# Side-chain changes in a minibinder against UPF0102 protein Csac_2148

The target is UPF0102 protein Csac_2148 from Caldicellulosiruptor saccharolyticus.

Target sequence: MNKRELGNSGEEKAVEFLKKMGYEILHRNFRCKLGEVDIIAKEGNTIVFVEVKTRRSLKFGYPSEAITMTKQRHLKRVAEYFVQRQKAKNCMYRFDVVEVYMNVKNEVLDINLIKNAF

Starting binder sequence: MEWLVLRATDRESAREARRLLRRYLRRHGFDRRTGEILRLVERLADNFLTEGSSFVIRFRPDGRVEVTVRRVR

Folding the sequences together gives this model.
């Protein structure tokens, strides 16, 4: 499985996980001229912008990569663009990260949800 | 730095986690978040413990919540 196929599988697992956690999925792979967001969801009255990180981890010391400050800035700009176009005024929003760890057989080992990641 | 770490592997340990979490949140003045976080424990128990998974909730001093769900054989 190449990187693109691993990422797509990880995003599908992240969506399934988020639905079980009570998130409503609004968009997948949202694109605008300011950037991209993997998942836009809603939890209660909060719009949640989710970055999915998929890892083929053996759980023996491979550290998770932080989301760069450049990526964080792009995500924040996309979030402001999206929220401005919502009919409800004063929308709350936040950024979550979902890390999906898979073995070589593409079975999920762990899912890590970090709420308010940045 | 993490202030509170709760682990559950079955319904009994999940109920224990809820009791400890309620006590902790009340003691430290996080009353408004108590319902949200207790509901999080309920969702984890309902959706993952019956599949043989376990979960860990980490409550950080800055208010961040981290949830790890691990597949258990």
């Amino acid at each position: 499985m190449n990187k693109r196929e691993l990422g797509n599988s990880g995003e599908e697992k992240a969506v399934e996980f988020l639905k079980k956690m009570g998130y409503e999925i609004l968009h997948r792979n949202f694109r605008c001229k300011l950037g991209e967001v993997d998942i836009i969801a809603k939890e209660g009255n909060t719009i949640v912008f989710v970055e999915v990180k998929t890892r083929r981890s053996l759980k023996f010391g491979y550290p998770s990569e932080a989301i760069t400050m450049t990526k964080q800035r792009h995500l924040k700009r996309v979030a402001e663009y999206f929220v401005q176009r919502q009919k409800a005024k004063n929308c709350m929003y936040r950024f979550d990260v979902v890390e999906v760890y898979m073995n070589v057989k593409n079975e999920v080992l762990d899912i890590n949800l970090i709420k308010n990641a940045f | 730095m993490e202030w509170l770490v709760l682990r559950a592997t079955d319904r009994e340990s999940a109920r224990e986690a809820r009791r400890l979490l309620r006590r902790y949140l009340r003691r430290h003045g996080f009353d408004r978040r108590t319902g949200e976080i207790l509901r999080l424990v309920e969702r984890l128990a309902d959706n993952f413990l019956t599949e043989g998974s376990s979960f860990v909730i980490r409550f950080r001093p800055d208010g961040r919540v981290e949830v790890t769900v691990r597949r258990v054989r």

Structures and outcomes alike are computed rather than measured, with each effect drawn from a comparison of predicted interfaces.

## Glu51 to Ile, Arg64 to Ala, Arg70 to Met

What happens when the binder gives up charges in a loop and its third strand?

Result: The variant is computed to be strongly unfavorable, with no reliable placement on the target. Glu51 and Arg70 form salt bridges with target Lys20 and Asp110, which neutral replacements cannot keep. Alanine also lacks Arg64's reach toward target Ile114, Asn116 and Ala117.

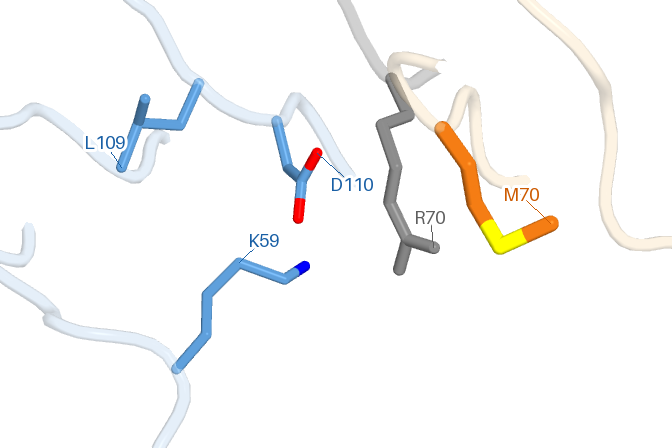
Arg70 to Met, overlaid on the incumbent's pose near target Lys59, Leu109 and Asp110, with the old side chain gray, the new orange and the target blue. Only one of the repeated predictions is pictured each time, with dashes for its possible hydrogen bonds; a bond that most other predictions lack is treated as absent in the text.

## Leu44 to Met, Glu51 to Gln

How do similarly sized replacements fare in the second helix and the following loop?

Result: They are computed to be very unfavorable, leaving the complex uncertain. Leu44 rests against target Met21, where flexible methionine may fit less well, and glutamine removes the charge facing target Lys20.

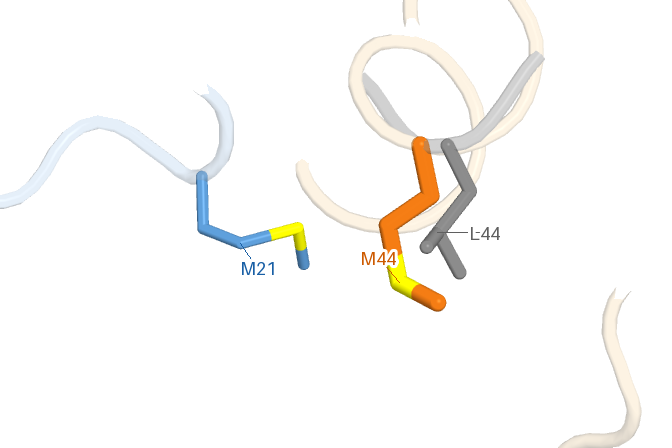
Leu44 to Met, overlaid on the incumbent's pose beside target Met21.

## Asn47 to Gln, Val69 to Phe

What follows from enlarging a helix residue and a strand residue?

Result: The effect is computed to be highly unfavorable, and no dependable pose emerges. Asn47 hydrogen-bonds to the backbone of target Lys20, while Val69 touches target Phe17. Either site may lack room for the replacement.

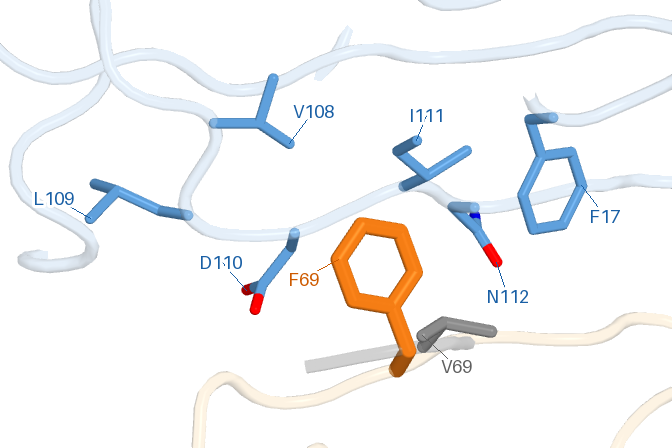
Val69 to Phe, overlaid on the incumbent's pose near target Phe17 and Ile111.

## Glu36 to Trp, Leu40 to Ile, Glu66 to Asp

What if the second helix is reshaped while a strand acid is shortened?

Result: This combination is computed to be strongly unfavorable, with its position unresolved. Tryptophan cannot replace Glu36's salt bridge to target Lys115. The other changes may disturb Leu40's contact with target Met21 and Glu66's with target Ile114.

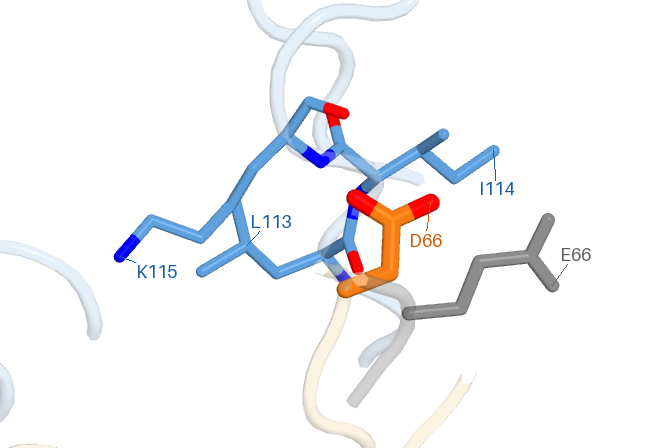
Glu66 to Asp, overlaid on the incumbent's pose near target Leu113, Ile114 and Lys115.

## Leu40 to Phe, Arg43 to Phe, Leu44 to Ala

What does redistributing bulk along the second helix do?

Result: It is computed to be very unfavorable and yields no trustworthy arrangement. All three original residues touch target Met21, and the added rings may not fill the space Leu44 leaves.

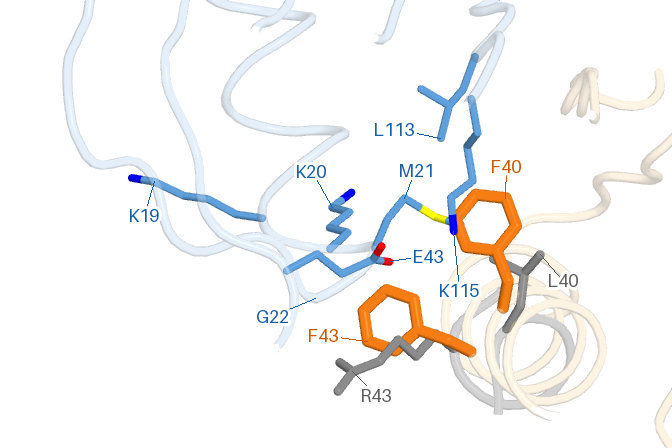
Arg43 to Phe and Leu40 to Phe, with target Lys20, Met21 and Gly22.

## Arg43 to Trp, Glu66 to Ile

How does exchanging a helix charge and a strand charge for hydrophobic groups play out?

Result: The pair is computed to be favorable and becomes the incumbent. Trp43 keeps the contacts with target Met21 and Gly22 and hydrogen-bonds to the backbone of target Lys20, which binder Asn47's side chain releases. Ile66 still touches target Ile114, plausibly suiting that nonpolar neighbor better than glutamate.

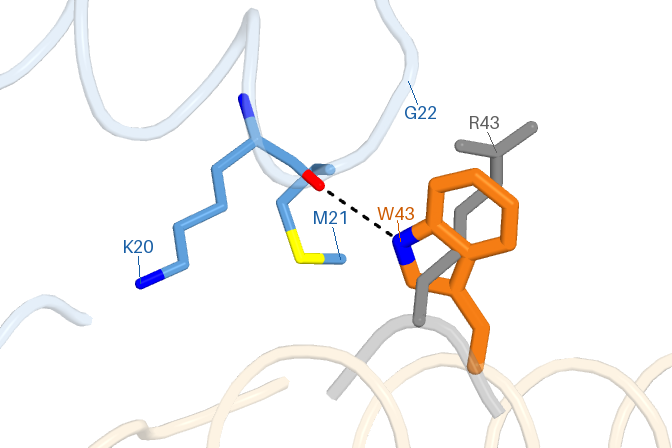
Arg43 to Trp beside target Lys20, Met21 and Gly22.

## Ile66 to Gln, Val67 to Ile, Thr68 to Ser

What comes of changing three consecutive residues in the third strand?

Result: Together they are computed to be highly unfavorable, without a credible pose. In the incumbent, Val67 pairs with the backbone of target Leu113 and Thr68 hydrogen-bonds to target Asn112. Polar glutamine may suit target Ile114 poorly, though its effect is not isolated.

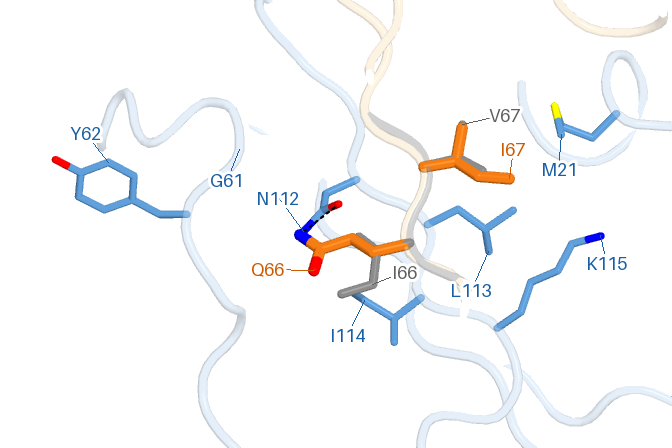
Ile66 to Gln and Val67 to Ile, with target Leu113 and Ile114.

## Leu4 to Ile, Trp43 to Arg, Thr50 to Asp

Suppose arginine returns, alongside changes in the first strand and a loop: what then?

Result: The variant is computed to be favorable, and all three changes carry forward. Arg43 touches target Met21 and Gly22, hydrogen-bonding to the backbone of Met21 instead of Lys20. Binder Asn47 regains its side-chain bond to target Lys20. Positions 4 and 50 have no lasting target contact, so contacts cannot explain their share.

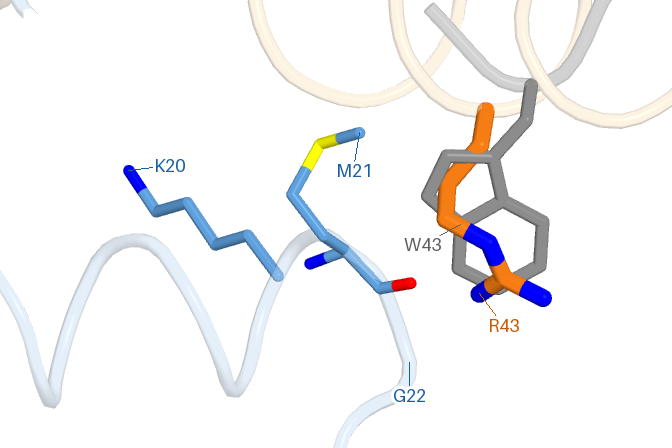
Trp43 to Arg beside target Lys20, Met21 and Gly22.

## Arg43 to Gln, Leu44 to Lys, Arg71 to Ala

What if a positive charge moves along the helix and another leaves the third strand?

Result: This is computed to be strongly unfavorable, with no settled placement. Lysine puts charge where Leu44 meets nonpolar target Met21, a likely mismatch. Arg71 bonds to target Leu109 and Asp110 through its backbone, so alanine's effect is less clear.

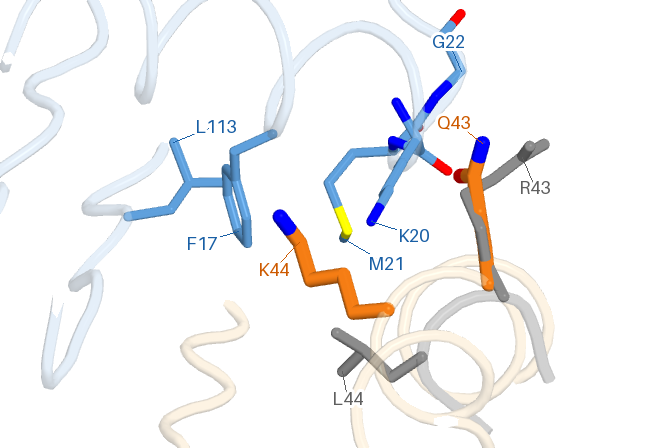
Arg43 to Gln and Leu44 to Lys, overlaid on the incumbent's pose around target Met21.

## Phe48 to Tyr, Val67 to Leu, Thr68 to Ser

How do conservative changes across the helix and third strand compare with the incumbent?

Result: They are computed to be unfavorable. Tyr48 keeps the contact with target Phe17 but loses Lys20, and binder Arg64 leaves target Ile114. These losses may outweigh Leu67's new packing against target Leu113. Ser68 preserves the bond to target Asn112.

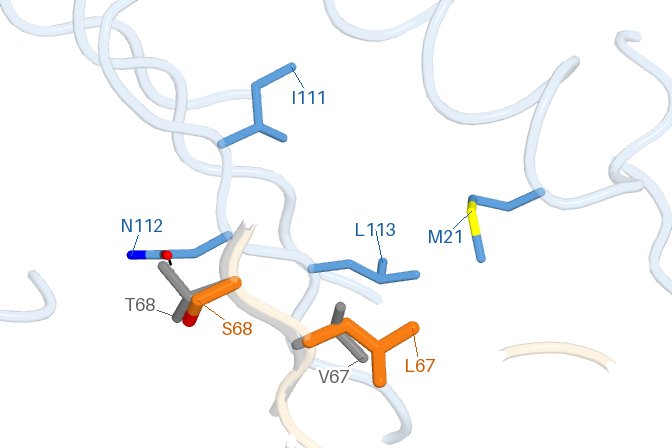
Val67 to Leu and Thr68 to Ser near target Met21, Asn112 and Leu113.

## Arg43 to Met, Val69 to Thr, Arg70 to Ala

What is the effect of removing two arginines and adding a hydroxyl to the third strand?

Result: The set is computed to be very unfavorable, and its docking is uncertain. Threonine brings polarity beside target Phe17, while alanine forfeits the salt bridge to target Asp110. Either may contribute, as may methionine near target Met21.

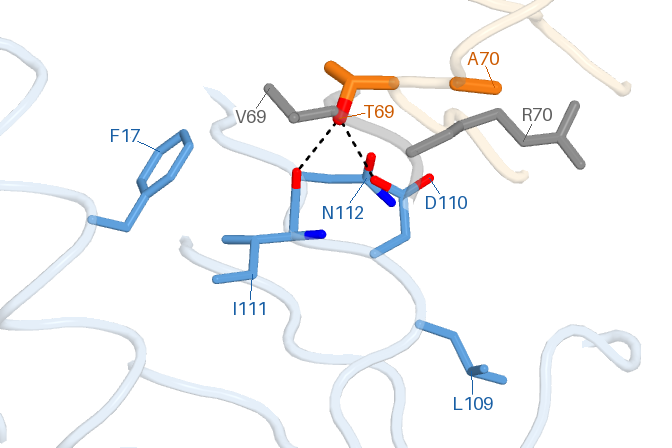
Val69 to Thr and Arg70 to Ala, with target Phe17, Asp110 and Ile111.

## Val5 to Thr, Ser53 to Phe, Val69 to Ile

Where does one change in each strand lead?

Result: Computed to be favorable, this variant becomes the incumbent. Phe53 reaches target Val108, which serine does not. Ile69 retains its contact with target Phe17 and its backbone bond to Ile111, and now also packs against Ile111. Better nonpolar coverage probably helps, although binder Val72 loses its contacts. Position 5 stays off the interface.

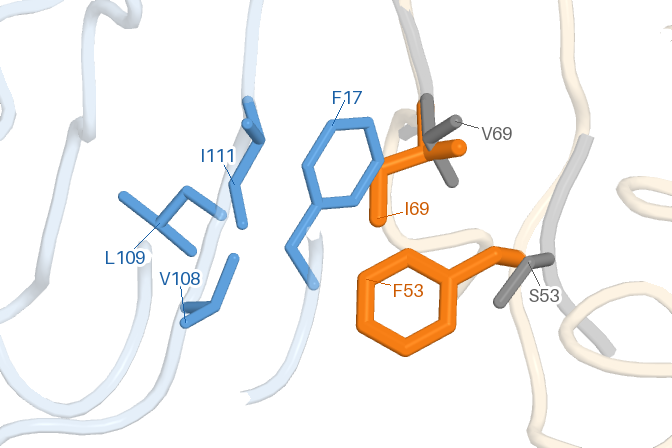
Val69 to Ile and Ser53 to Phe near target Phe17, Val108 and Ile111.

## Asn47 to Phe, Pro61 to Ser, Thr68 to Ser

What happens with a new ring on the helix and serines in a loop and strand?

Result: The changes are computed to be strongly unfavorable. Phe47 still touches target Lys20 but cannot hydrogen-bond to its backbone, a plausible cost. Binder Arg43 and Arg64 lose contact with target Gly22 and Ile114, respectively. Ser68 keeps its bond to target Asn112, and position 61 has no regular partner.

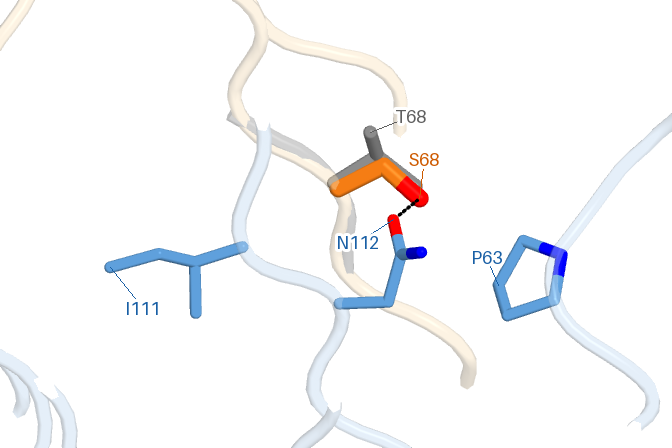
Thr68 to Ser near target Pro63, Ile111 and Asn112.

## Phe53 to Met, Ile69 to Leu, Arg71 to Met

How do methionine and leucine serve at these strand positions?

Result: The trio is computed to be highly unfavorable. Met53 loses target Val108, Leu69 stops packing against target Ile111, and Met71 lacks arginine's hydrogen bond to the Val108 backbone. Strand pairing survives, suggesting that side-chain fit matters beyond it.

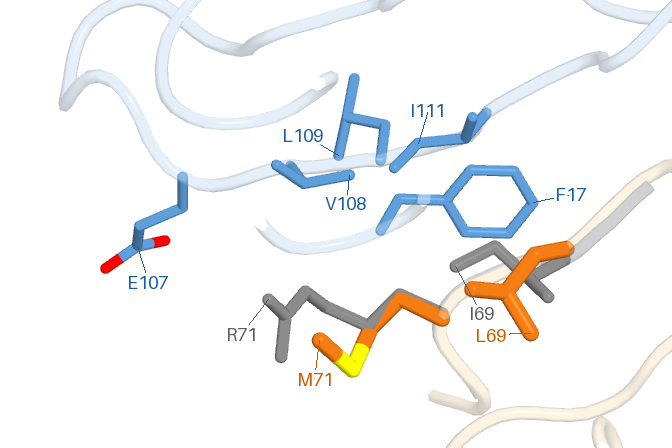
Ile69 to Leu and Arg71 to Met near target Phe17, Val108, Leu109 and Ile111.

## Phe48 to Tyr, Ile57 to Val, Val67 to Leu

What do Tyr48 and Leu67 do in this incumbent, with a smaller second-strand residue?

Result: The variant is computed to be roughly neutral, so the incumbent stays. Tyr48 keeps both target Phe17 and Lys20, and position 57 remains out of contact. Leu67 adds packing against target Met21 and Leu113, without a clear net gain.

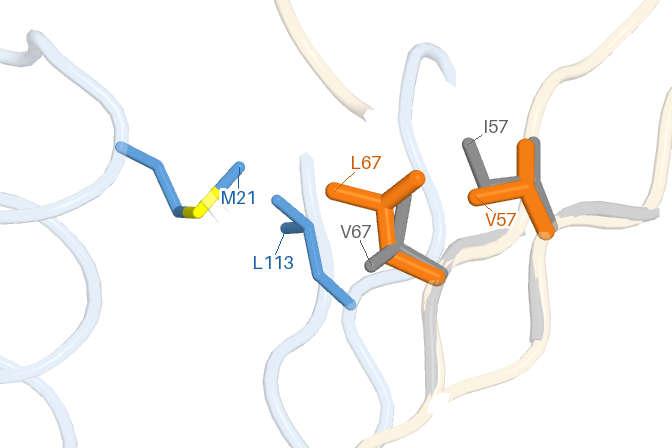
Val67 to Leu and Ile57 to Val, with target Met21 and Leu113.

## Glu36 to Pro, Leu44 to Val, Arg70 to Ala

What if proline and valine enter the helix while a strand arginine is trimmed?

Result: The outcome is computed to be very unfavorable, with no convincing complex. The salt bridges to target Lys115 and Asp110 become impossible. Proline may also strain the helix, and valine may fall short of target Met21.

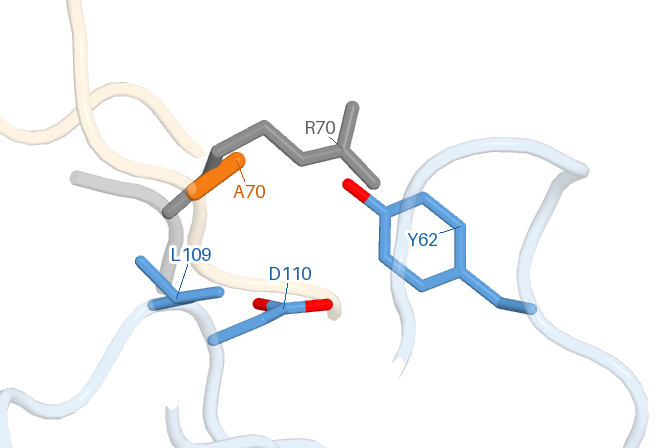
Arg70 to Ala, with target Tyr62, Leu109 and Asp110.

## Val65 to Glu, Ile69 to Tyr

How does the third strand respond to an acid and an aromatic ring?

Result: This pair is computed to be strongly unfavorable and cannot be placed reliably. Val65 lies against target Lys115, which might attract glutamate, but glutamate is less suited to strands. Tyrosine may crowd the space Ile69 occupies by target Phe17 and Ile111.

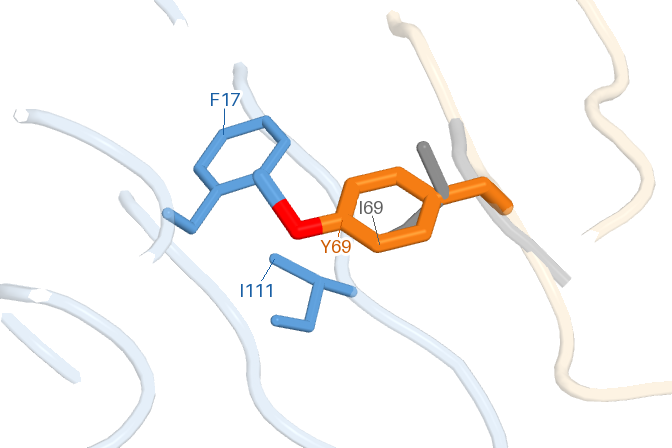
Ile69 to Tyr, with target Phe17 and Ile111.

## The final design and what the target wants

The best design carries Leu4 to Ile, Val5 to Thr, Thr50 to Asp, Ser53 to Phe, Glu66 to Ile and Val69 to Ile. It is computed to be far more favorable than the start, with a confidently predicted interface.

Final binder sequence: MEWITLRATDRESAREARRLLRRYLRRHGFDRRTGEILRLVERLADNFLDEGFSFVIRFRPDGRVIVTIRRVR

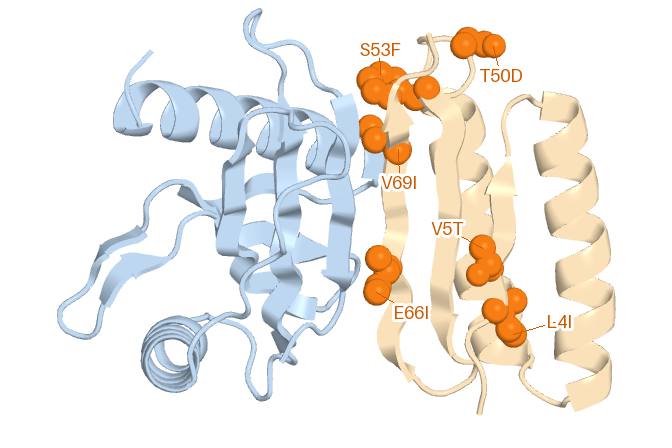
The final complex, with the target pale blue, the binder pale orange and side chains that differ from the start as orange spheres.

The predictions favor a binder strand whose positions 65, 67, 69 and 71 pair with the backbones of target Lys115, Leu113, Ile111 and Leu109. Around it, they favor nonpolar side chains: Ile66 against target Ile114, Ile69 against target Phe17 and Ile111, Phe53 against target Val108, Leu44 against target Met21, and an aromatic ring at 48 against target Phe17.

The favored designs also keep polar links, from binder Glu36 to target Lys115, Asn47 to target Lys20, Arg70 to target Asp110, and Arg64 and Arg71 to the target backbone. Variants that remove these links, replace Leu44, or put an aromatic or polar residue at 69 are computed to be unfavorable. Because every variant combines changes, each single-position preference remains an inference.